The target is a WD40/YVTN/BNR-like repeat-containing protein from Deinococcus.

Target sequence: MVRERDGAGVFRTADGQDWTHLSDATAGASVLAAGPQPALYALDAQGLLVSPDGVTWTRRPDAPRGVHLDVHPDSGVLFLAGPDGAFRSTNQGRTWTSLALPEGARLIAVSPQNGDQLIAVGLSGAVYRSANGGGRWQ

Starting minibinder: MKPELYYLKNPKTKKIILTKDPNMKVTDELIENLEEKFKDDPEAQIAIKELKENGPPFANKILQ

Folding the sequences together gives this model.
């Protein structure tokens, strides 16, 4: 029988065997992502949380409402999908540019090989593609 | 510094999310350890499968 002593939030491992509980602050989050700068990102009902180490989490008050997030593995650029559309941040969520998606989005993804190639899924279920970092969508 | 893997547990929804530092390699040993730790957790097994596929080709990430 395995004991679940901590119950909630974020845990860390280097090997899949030894786990460290880092924080309960993310217990309500539905998204967790790691960037190439030491940065973790979580989305909960109150928005975006950011942490350099998973232990101390800071709210990003200017982040749009989000339900999905992707992080480019080399550049660390953030892409956020939410009811108000799709957005990009180049500074770990401190400020955001609207990508002018014609509807709210529930999913966004960036190509790891080409940071200008994006796919977004709208709330309608429509699939949008961009080849210029969200300047135009098809 | 050694890249790491992170596990998020939401106790209300029981959803489990696994994510890793971008430069962390997904080895067979890591997967075996995760599969053993979470052997009784079907949601975790889905997340482990997604981790094993580790950013499948960009188009597949969305269309699957």
């Amino acid at each position: 029988m395995v004991r679940e002593r901590d119950g909630a939030g974020v845990f860390r491992t280097a090997d899949g065997q030894d786990w460290t509980h880092l924080s309960d602050a993310t217990a309500g989050a539905s998204v967790l992502a790691a960037g190439p700068q030491p940065a973790l990102y979580a989305l909960d009902a109150q928005g975006l949380l950011v942490s350099p180490d998973g232990v101390t989490w800071t709210r990003r008050p200017d982040a749009p409402r989000g339900v999905h997030l992707d992080v480019h593995p080399d550049s660390g650029v953030l892409f956020l999908a939410g009811p108000d559309g799709a957005f990009r941040s180049t500074n770990q969520g401190r400020t955001w540019t609207s990508l002018a998606l014609p509807e709210g989005a529930r999913l966004i993804a960036v190509s790891p090989q080409n940071g200008d190639q994006l796919i977004a899924v709208g709330l309608s279920g429509a699939v949008y593609r961009s080849a210029n970092g969200g300047g135009r969508w098809q | 510094m050694k890249p790491e893997l992170y596990y998020l547990k939401n106790p209300k929804t029981k959803k489990i999310i696994l994510t890793k530092d971008p430069n962390m390699k997904v080895t067979d040993e890591l997967i075996e350890n995760l599969e053993e730790k979470f052997k009784d957790d079907p949601e975790a097994q889905i997340a482990i499968k997604e981790l094993k596929e580790n950013g499948p080709p960009f188009a597949n990430k969305i269309l699957q």

Every structure and effect here comes from comparing computed predictions, not from measurement.

Could swapping the binder's asparagine 10 to tyrosine and leucine 63 to glutamine tighten its hold?

Prediction: no, a looser hold. Tyr10 rests against the target's Ala27, Gly28 and Ala29, which the asparagine only grazes, but binder residues Glu4, Leu5 and Ile17 each lose a contact. Position 63 stays off the interface, and neither swap can be singled out. The starting design remains the reference, the best so far.

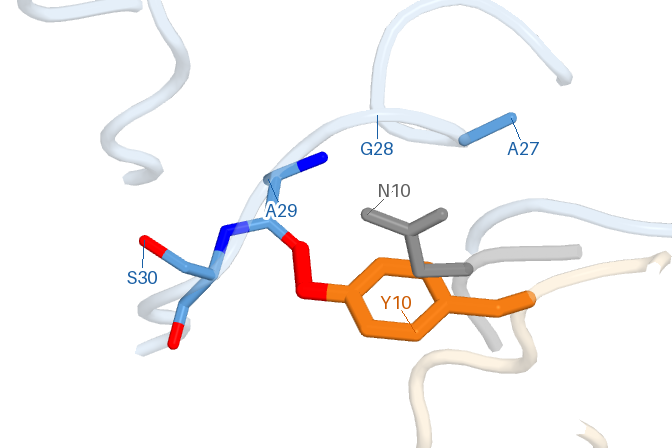
Asparagine 10 to tyrosine near the target's Ala27 to Ser30, with the old side chain gray, the new one orange and target residues blue. Each close-up shows one of several predicted models, with close polar atoms joined by dashes; some don't hold up in repeat predictions, and the text doesn't count them.

Which direction does binding move with lysine 20 to glycine?

Prediction: sharply downward. Lys20, in the binder's second strand, only brushes the target's Ala34, yet the variant has no reliable docked position. Flexible glycine may unsettle the strand.

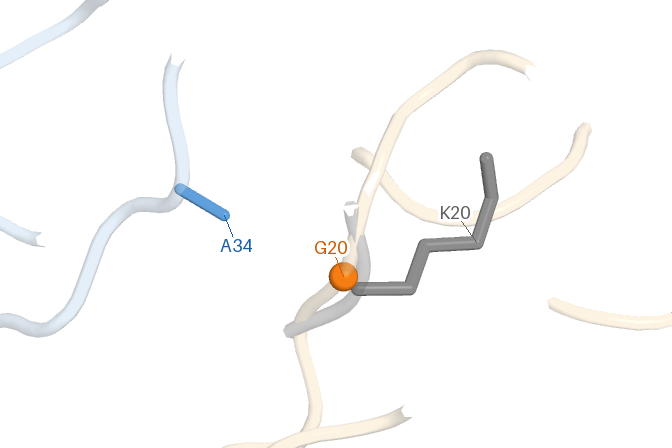
Lysine 20 to glycine beside the target's Ala34.

Is the leucine 30 to alanine variant better, worse or a tie?

Prediction: worse. Alanine still meets the target's Asp15 from the binder's first helix, but the binder's Glu4 and Leu5 lose contacts, despite gains elsewhere. The larger leucine may help hold helix and strand in place.

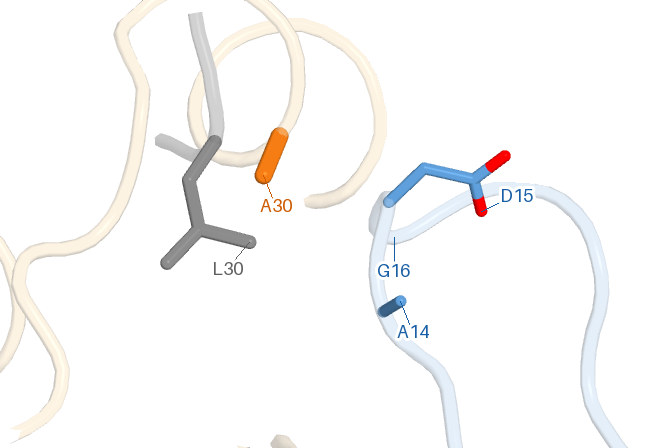
Leucine 30 to alanine near the target's Ala14, Asp15 and Gly16.

Could asparagine 33 to tyrosine plus lysine 61 to histidine give a firmer grip?

Prediction: no, a far looser one, with no dependable complex. In the reference, the binder's Asn33 hydrogen-bonds to the backbone of target Asp15, and its Lys61 forms a salt bridge with target Asp70. A bulky ring may not suit the first job, nor mostly uncharged histidine the second.

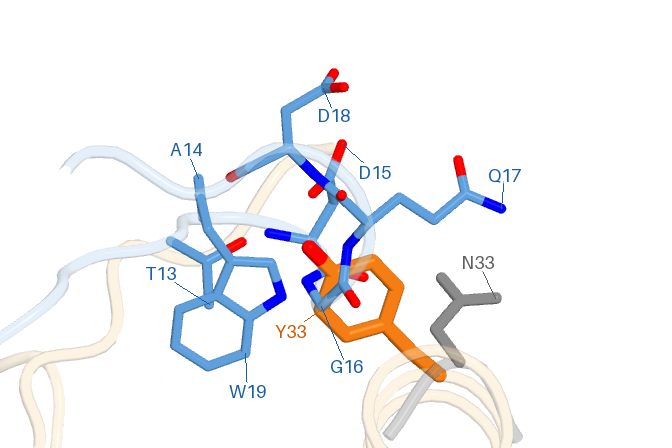
Asparagine 33 to tyrosine, overlaid on the reference's pose, beside target residues Thr13 to Trp19.

Which way does binding go with tyrosine 7 to leucine and lysine 9 to arginine?

Prediction: upward. Both sit in the binder's first strand and keep their backbone hydrogen bonds, to the target's Phe11 and Gly9 respectively. Leu7 also still lies against target Phe11 and Trp19. The binder's Phe38 now reaches that tryptophan as its Leu5 and Lys37 let go. Nonpolar packing may improve here, though the credit cannot be divided. Both swaps enter the reference.

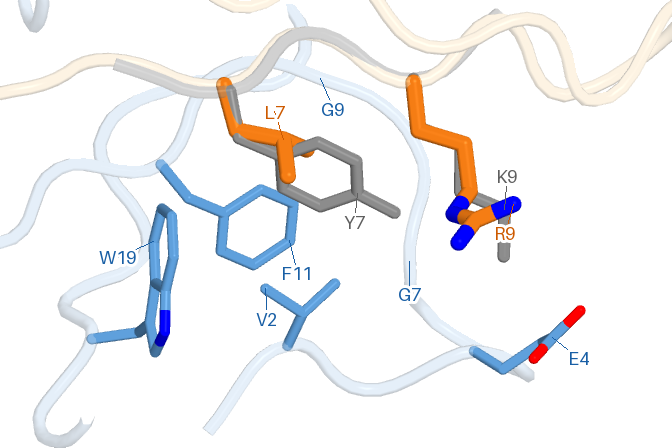
Tyrosine 7 to leucine and lysine 9 to arginine near the target's Gly9, Phe11 and Trp19.

Better, worse or tie for asparagine 10 to tyrosine with proline 11 to isoleucine?

Prediction: much worse, with no trustworthy placement on the target. The binder's Pro11 had nestled against target Ala8 and Ala27. Two bulkier side chains may crowd this spot. Tyr10 has now appeared in two setbacks, though never alone.

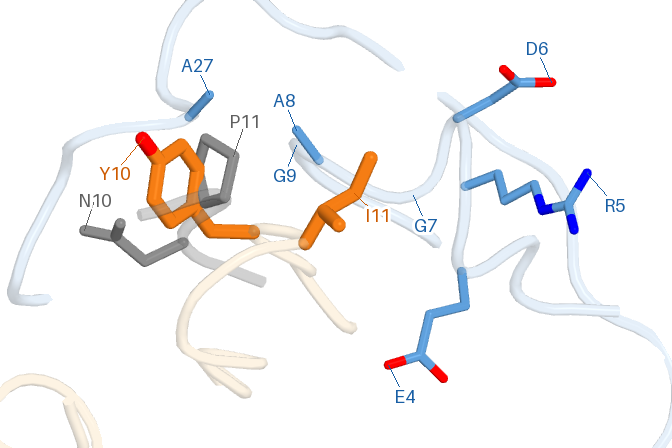
Asparagine 10 to tyrosine and proline 11 to isoleucine, overlaid on the reference's pose, near the target's Ala8 and Ala27.

Could alanine 59 to lysine strengthen the hold?

Prediction: no, it stays similar. Ala59, in the binder's third helix, has no lasting contact. Lysine adds a salt bridge to the target's Asp70, packing on Ala109 and a hydrogen bond to the Val110 backbone. The cost of pulling charges out of water may cancel these gains.

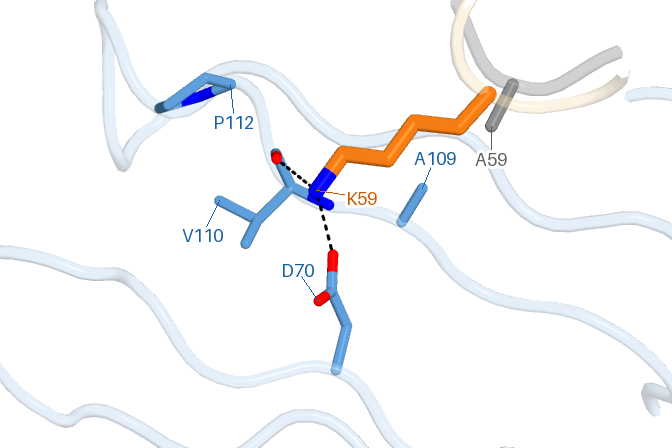
Alanine 59 to lysine near the target's Asp70, Ala109 and Val110.

Where does binding head with leucine 18 to valine and aspartate 21 to phenylalanine?

Prediction: steeply downward. Position 18, in the binder's second strand, loses a faint touch on target Trp19. In the following loop, Phe21 spreads over the target's Ala34, Pro38, Ala39 and Leu40, where aspartate only skims Ala34. These contacts do not explain the drop.

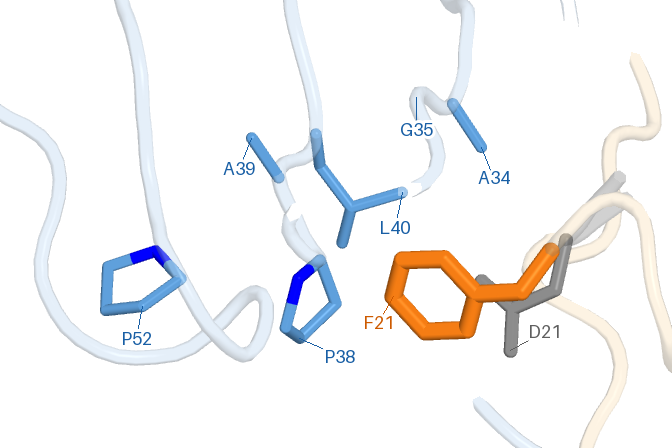
Aspartate 21 to phenylalanine near the target's Ala34, Pro38, Ala39 and Leu40.

Which tag fits proline 11 to glycine, leucine 18 to methionine and lysine 20 to arginine: better, worse or tie?

Prediction: far worse, and the binder's placement becomes uncertain. Glycine removes the proline ring that meets the target's Ala8 and Ala27, and may loosen the binder's loop. The other positions had little target contact, but any of the three swaps could be responsible.

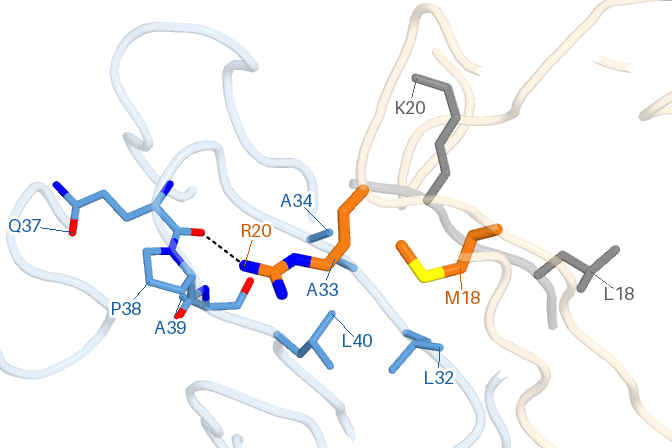
Lysine 20 to arginine and leucine 18 to methionine near the target's Ala34 and its neighbours.

Could proline 11 to lysine give the binder a tighter hold?

Prediction: yes, a tighter hold. Lys11 keeps the packing on the target's Ala8 and Ala27 and adds a backbone hydrogen bond with Ala27. The binder's Asn10 now bonds to the backbone of target Gly28 and Ala29. Losing proline's ring frees a backbone NH and may let the loop settle. Isoleucine and glycine offer that NH too, so either the side chain matters or their companion swaps hid the benefit. Lys11 joins the reference.

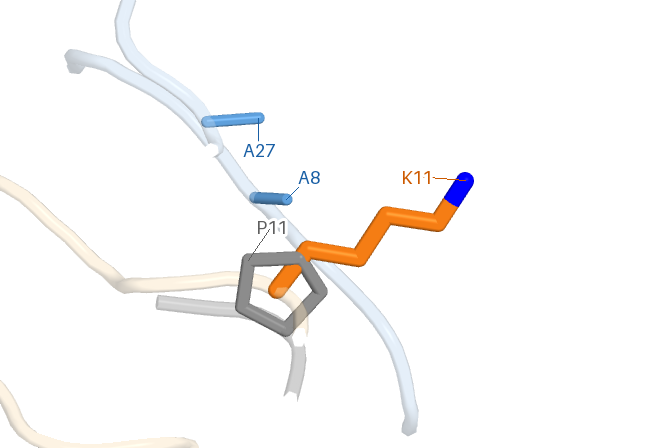
Proline 11 to lysine beside the target's Ala8 and Ala27.

How does binding shift with lysine 2 to glutamate, leucine 5 to asparagine and asparagine 33 to histidine?

Prediction: far downward, leaving no convincing complex. In the reference, binder Lys2 touches target Ala14, binder Leu5 pairs with and leans on target Thr13, and binder Asn33 hydrogen-bonds to target Asp15 and Gln17. Disturbing this one stretch three ways may be too much.

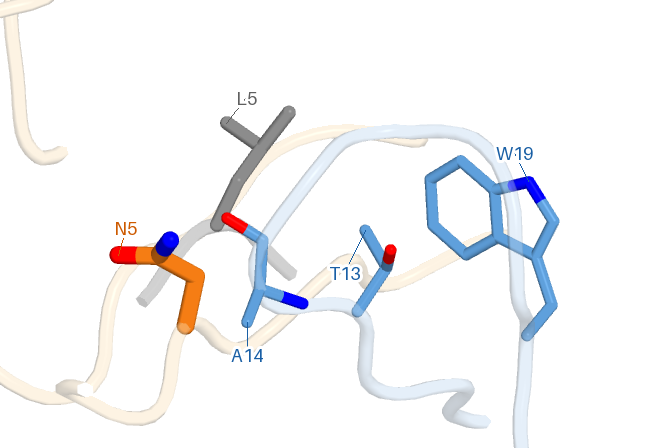
Leucine 5 to asparagine near the target's Thr13, Ala14 and Trp19.

Does lysine 14 to glycine with lysine 37 to histidine come out better, worse or tied?

Prediction: a tie. His37, on the binder's first helix, keeps the lysine's contact with target Trp19, reaches target Glu4 and Arg5, and hydrogen-bonds to that glutamate. Position 14 loses a glancing contact with target Asp6. Glycine in a strand might offset a gain from histidine, but neither is tested alone.

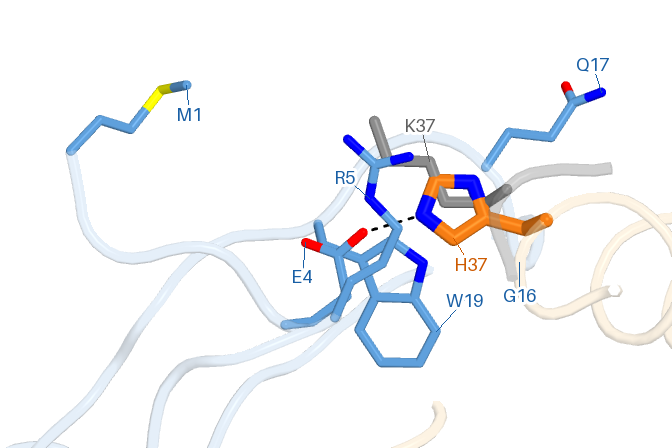
Lysine 37 to histidine near the target's Glu4, Arg5 and Trp19.

Could asparagine 60 to serine tighten the grip?

Prediction: no, it is about the same. Neither small polar residue engages the target consistently from this spot in the binder's third helix.

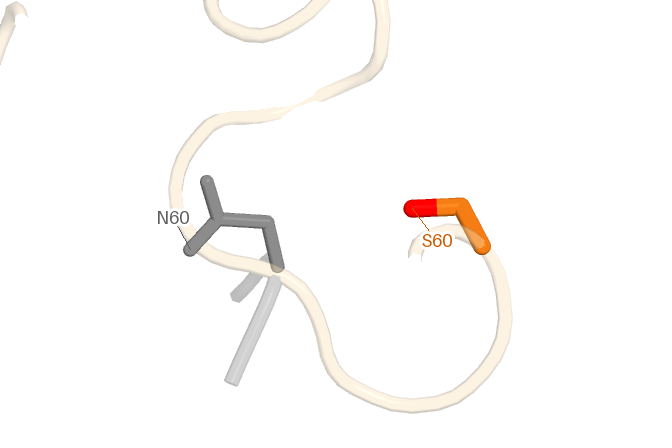
Asparagine 60 to serine, with the old binder overlaid on the new pose and no target residue close enough to draw.

Which direction does binding take with isoleucine 16 to valine, lysine 37 to histidine and asparagine 60 to serine?

Prediction: upward. The binder's His37 retains the contact with target Trp19 and hydrogen-bonds to both target Glu4 and Arg5, while its Phe58 gains packing on target Val110 and Ser111. Positions 16 and 60 stay off the interface. A ring that can both pack and hydrogen-bond plausibly suits this mixed patch, but His37 also appeared in a tie, so the credit goes to the combination. All three swaps carry forward.

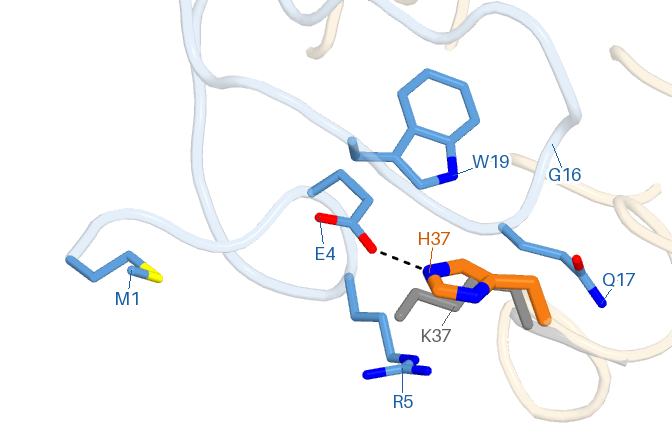
Lysine 37 to histidine among the target's Glu4, Arg5 and Trp19.

Better, worse or tie for tyrosine 6 to tryptophan?

Prediction: a tie. From the binder's first strand, either ring covers the target's Arg12, Leu22 and Leu40, and tryptophan also reaches Asp53. However, binder Glu4 loses its salt bridge to target Arg12, and binder Ile17 leaves target Ser30 and Val31. Gains and losses may balance.

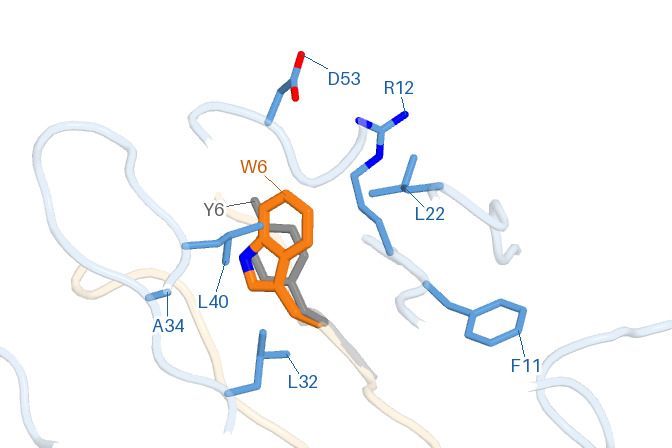
Tyrosine 6 to tryptophan near the target's Arg12, Leu22, Leu40 and Asp53.

Could lysine 20 to valine secure a stronger hold?

Prediction: no, the hold stays similar. Like lysine, valine only grazes the target's Ala34, though a few contacts shift elsewhere. Valine suits strands, which supports the idea that glycine's trouble here was structural.

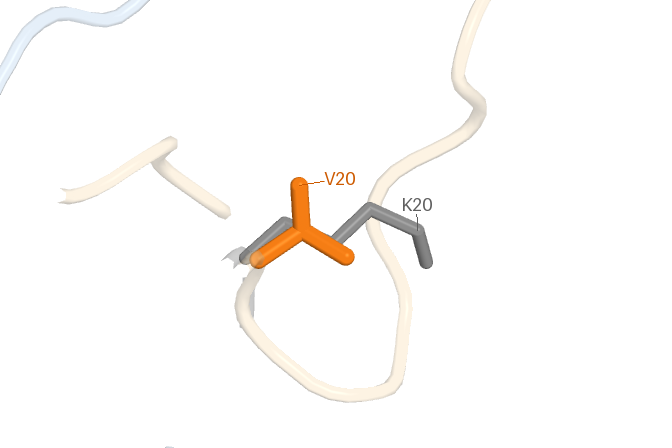
Lysine 20 to valine, with no target residue near enough to show.

The best design carries Leu7, Arg9, Lys11, Val16, His37 and Ser60. It is predicted to bind far better than the start, with a confidently modelled interface.

Final minibinder: MKPELYLLRNKKTKKVILTKDPNMKVTDELIENLEEHFKDDPEAQIAIKELKENGPPFASKILQ

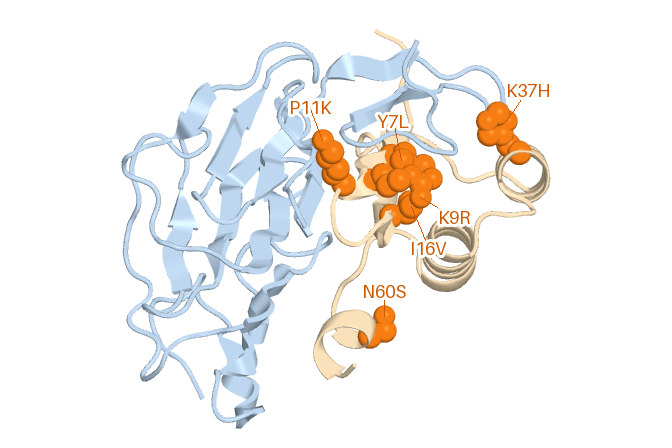
The final complex, with the target pale blue, the binder pale orange and changed side chains as orange spheres.

The predictions favor a binder strand whose positions 5, 7 and 9 pair with the backbone of target Thr13, Phe11 and Gly9. Along it, they favor an aromatic ring at 6 over target Arg12, Leu22 and Leu40, and leucines at 7 and 8 against target Trp19 and Leu32 respectively. Binder Asn10 and Lys11 then hydrogen-bond to the target's backbone from Ala27 to Ala29.

In the binder's first helix, the favored set is Leu30, a compact hydrogen-bonding Asn33, and His37 and Phe38 beside target Trp19. Nonpolar binder residues Phe58 and Ile62 cover target Ala109 and Ile119.

The predictions argue against glycine at binder position 20 and alanine at 30. They also cast doubt on rings at 10, 21 and 33, though these appear only alongside other swaps. Extra contacts alone, even a salt bridge, need not improve predicted binding.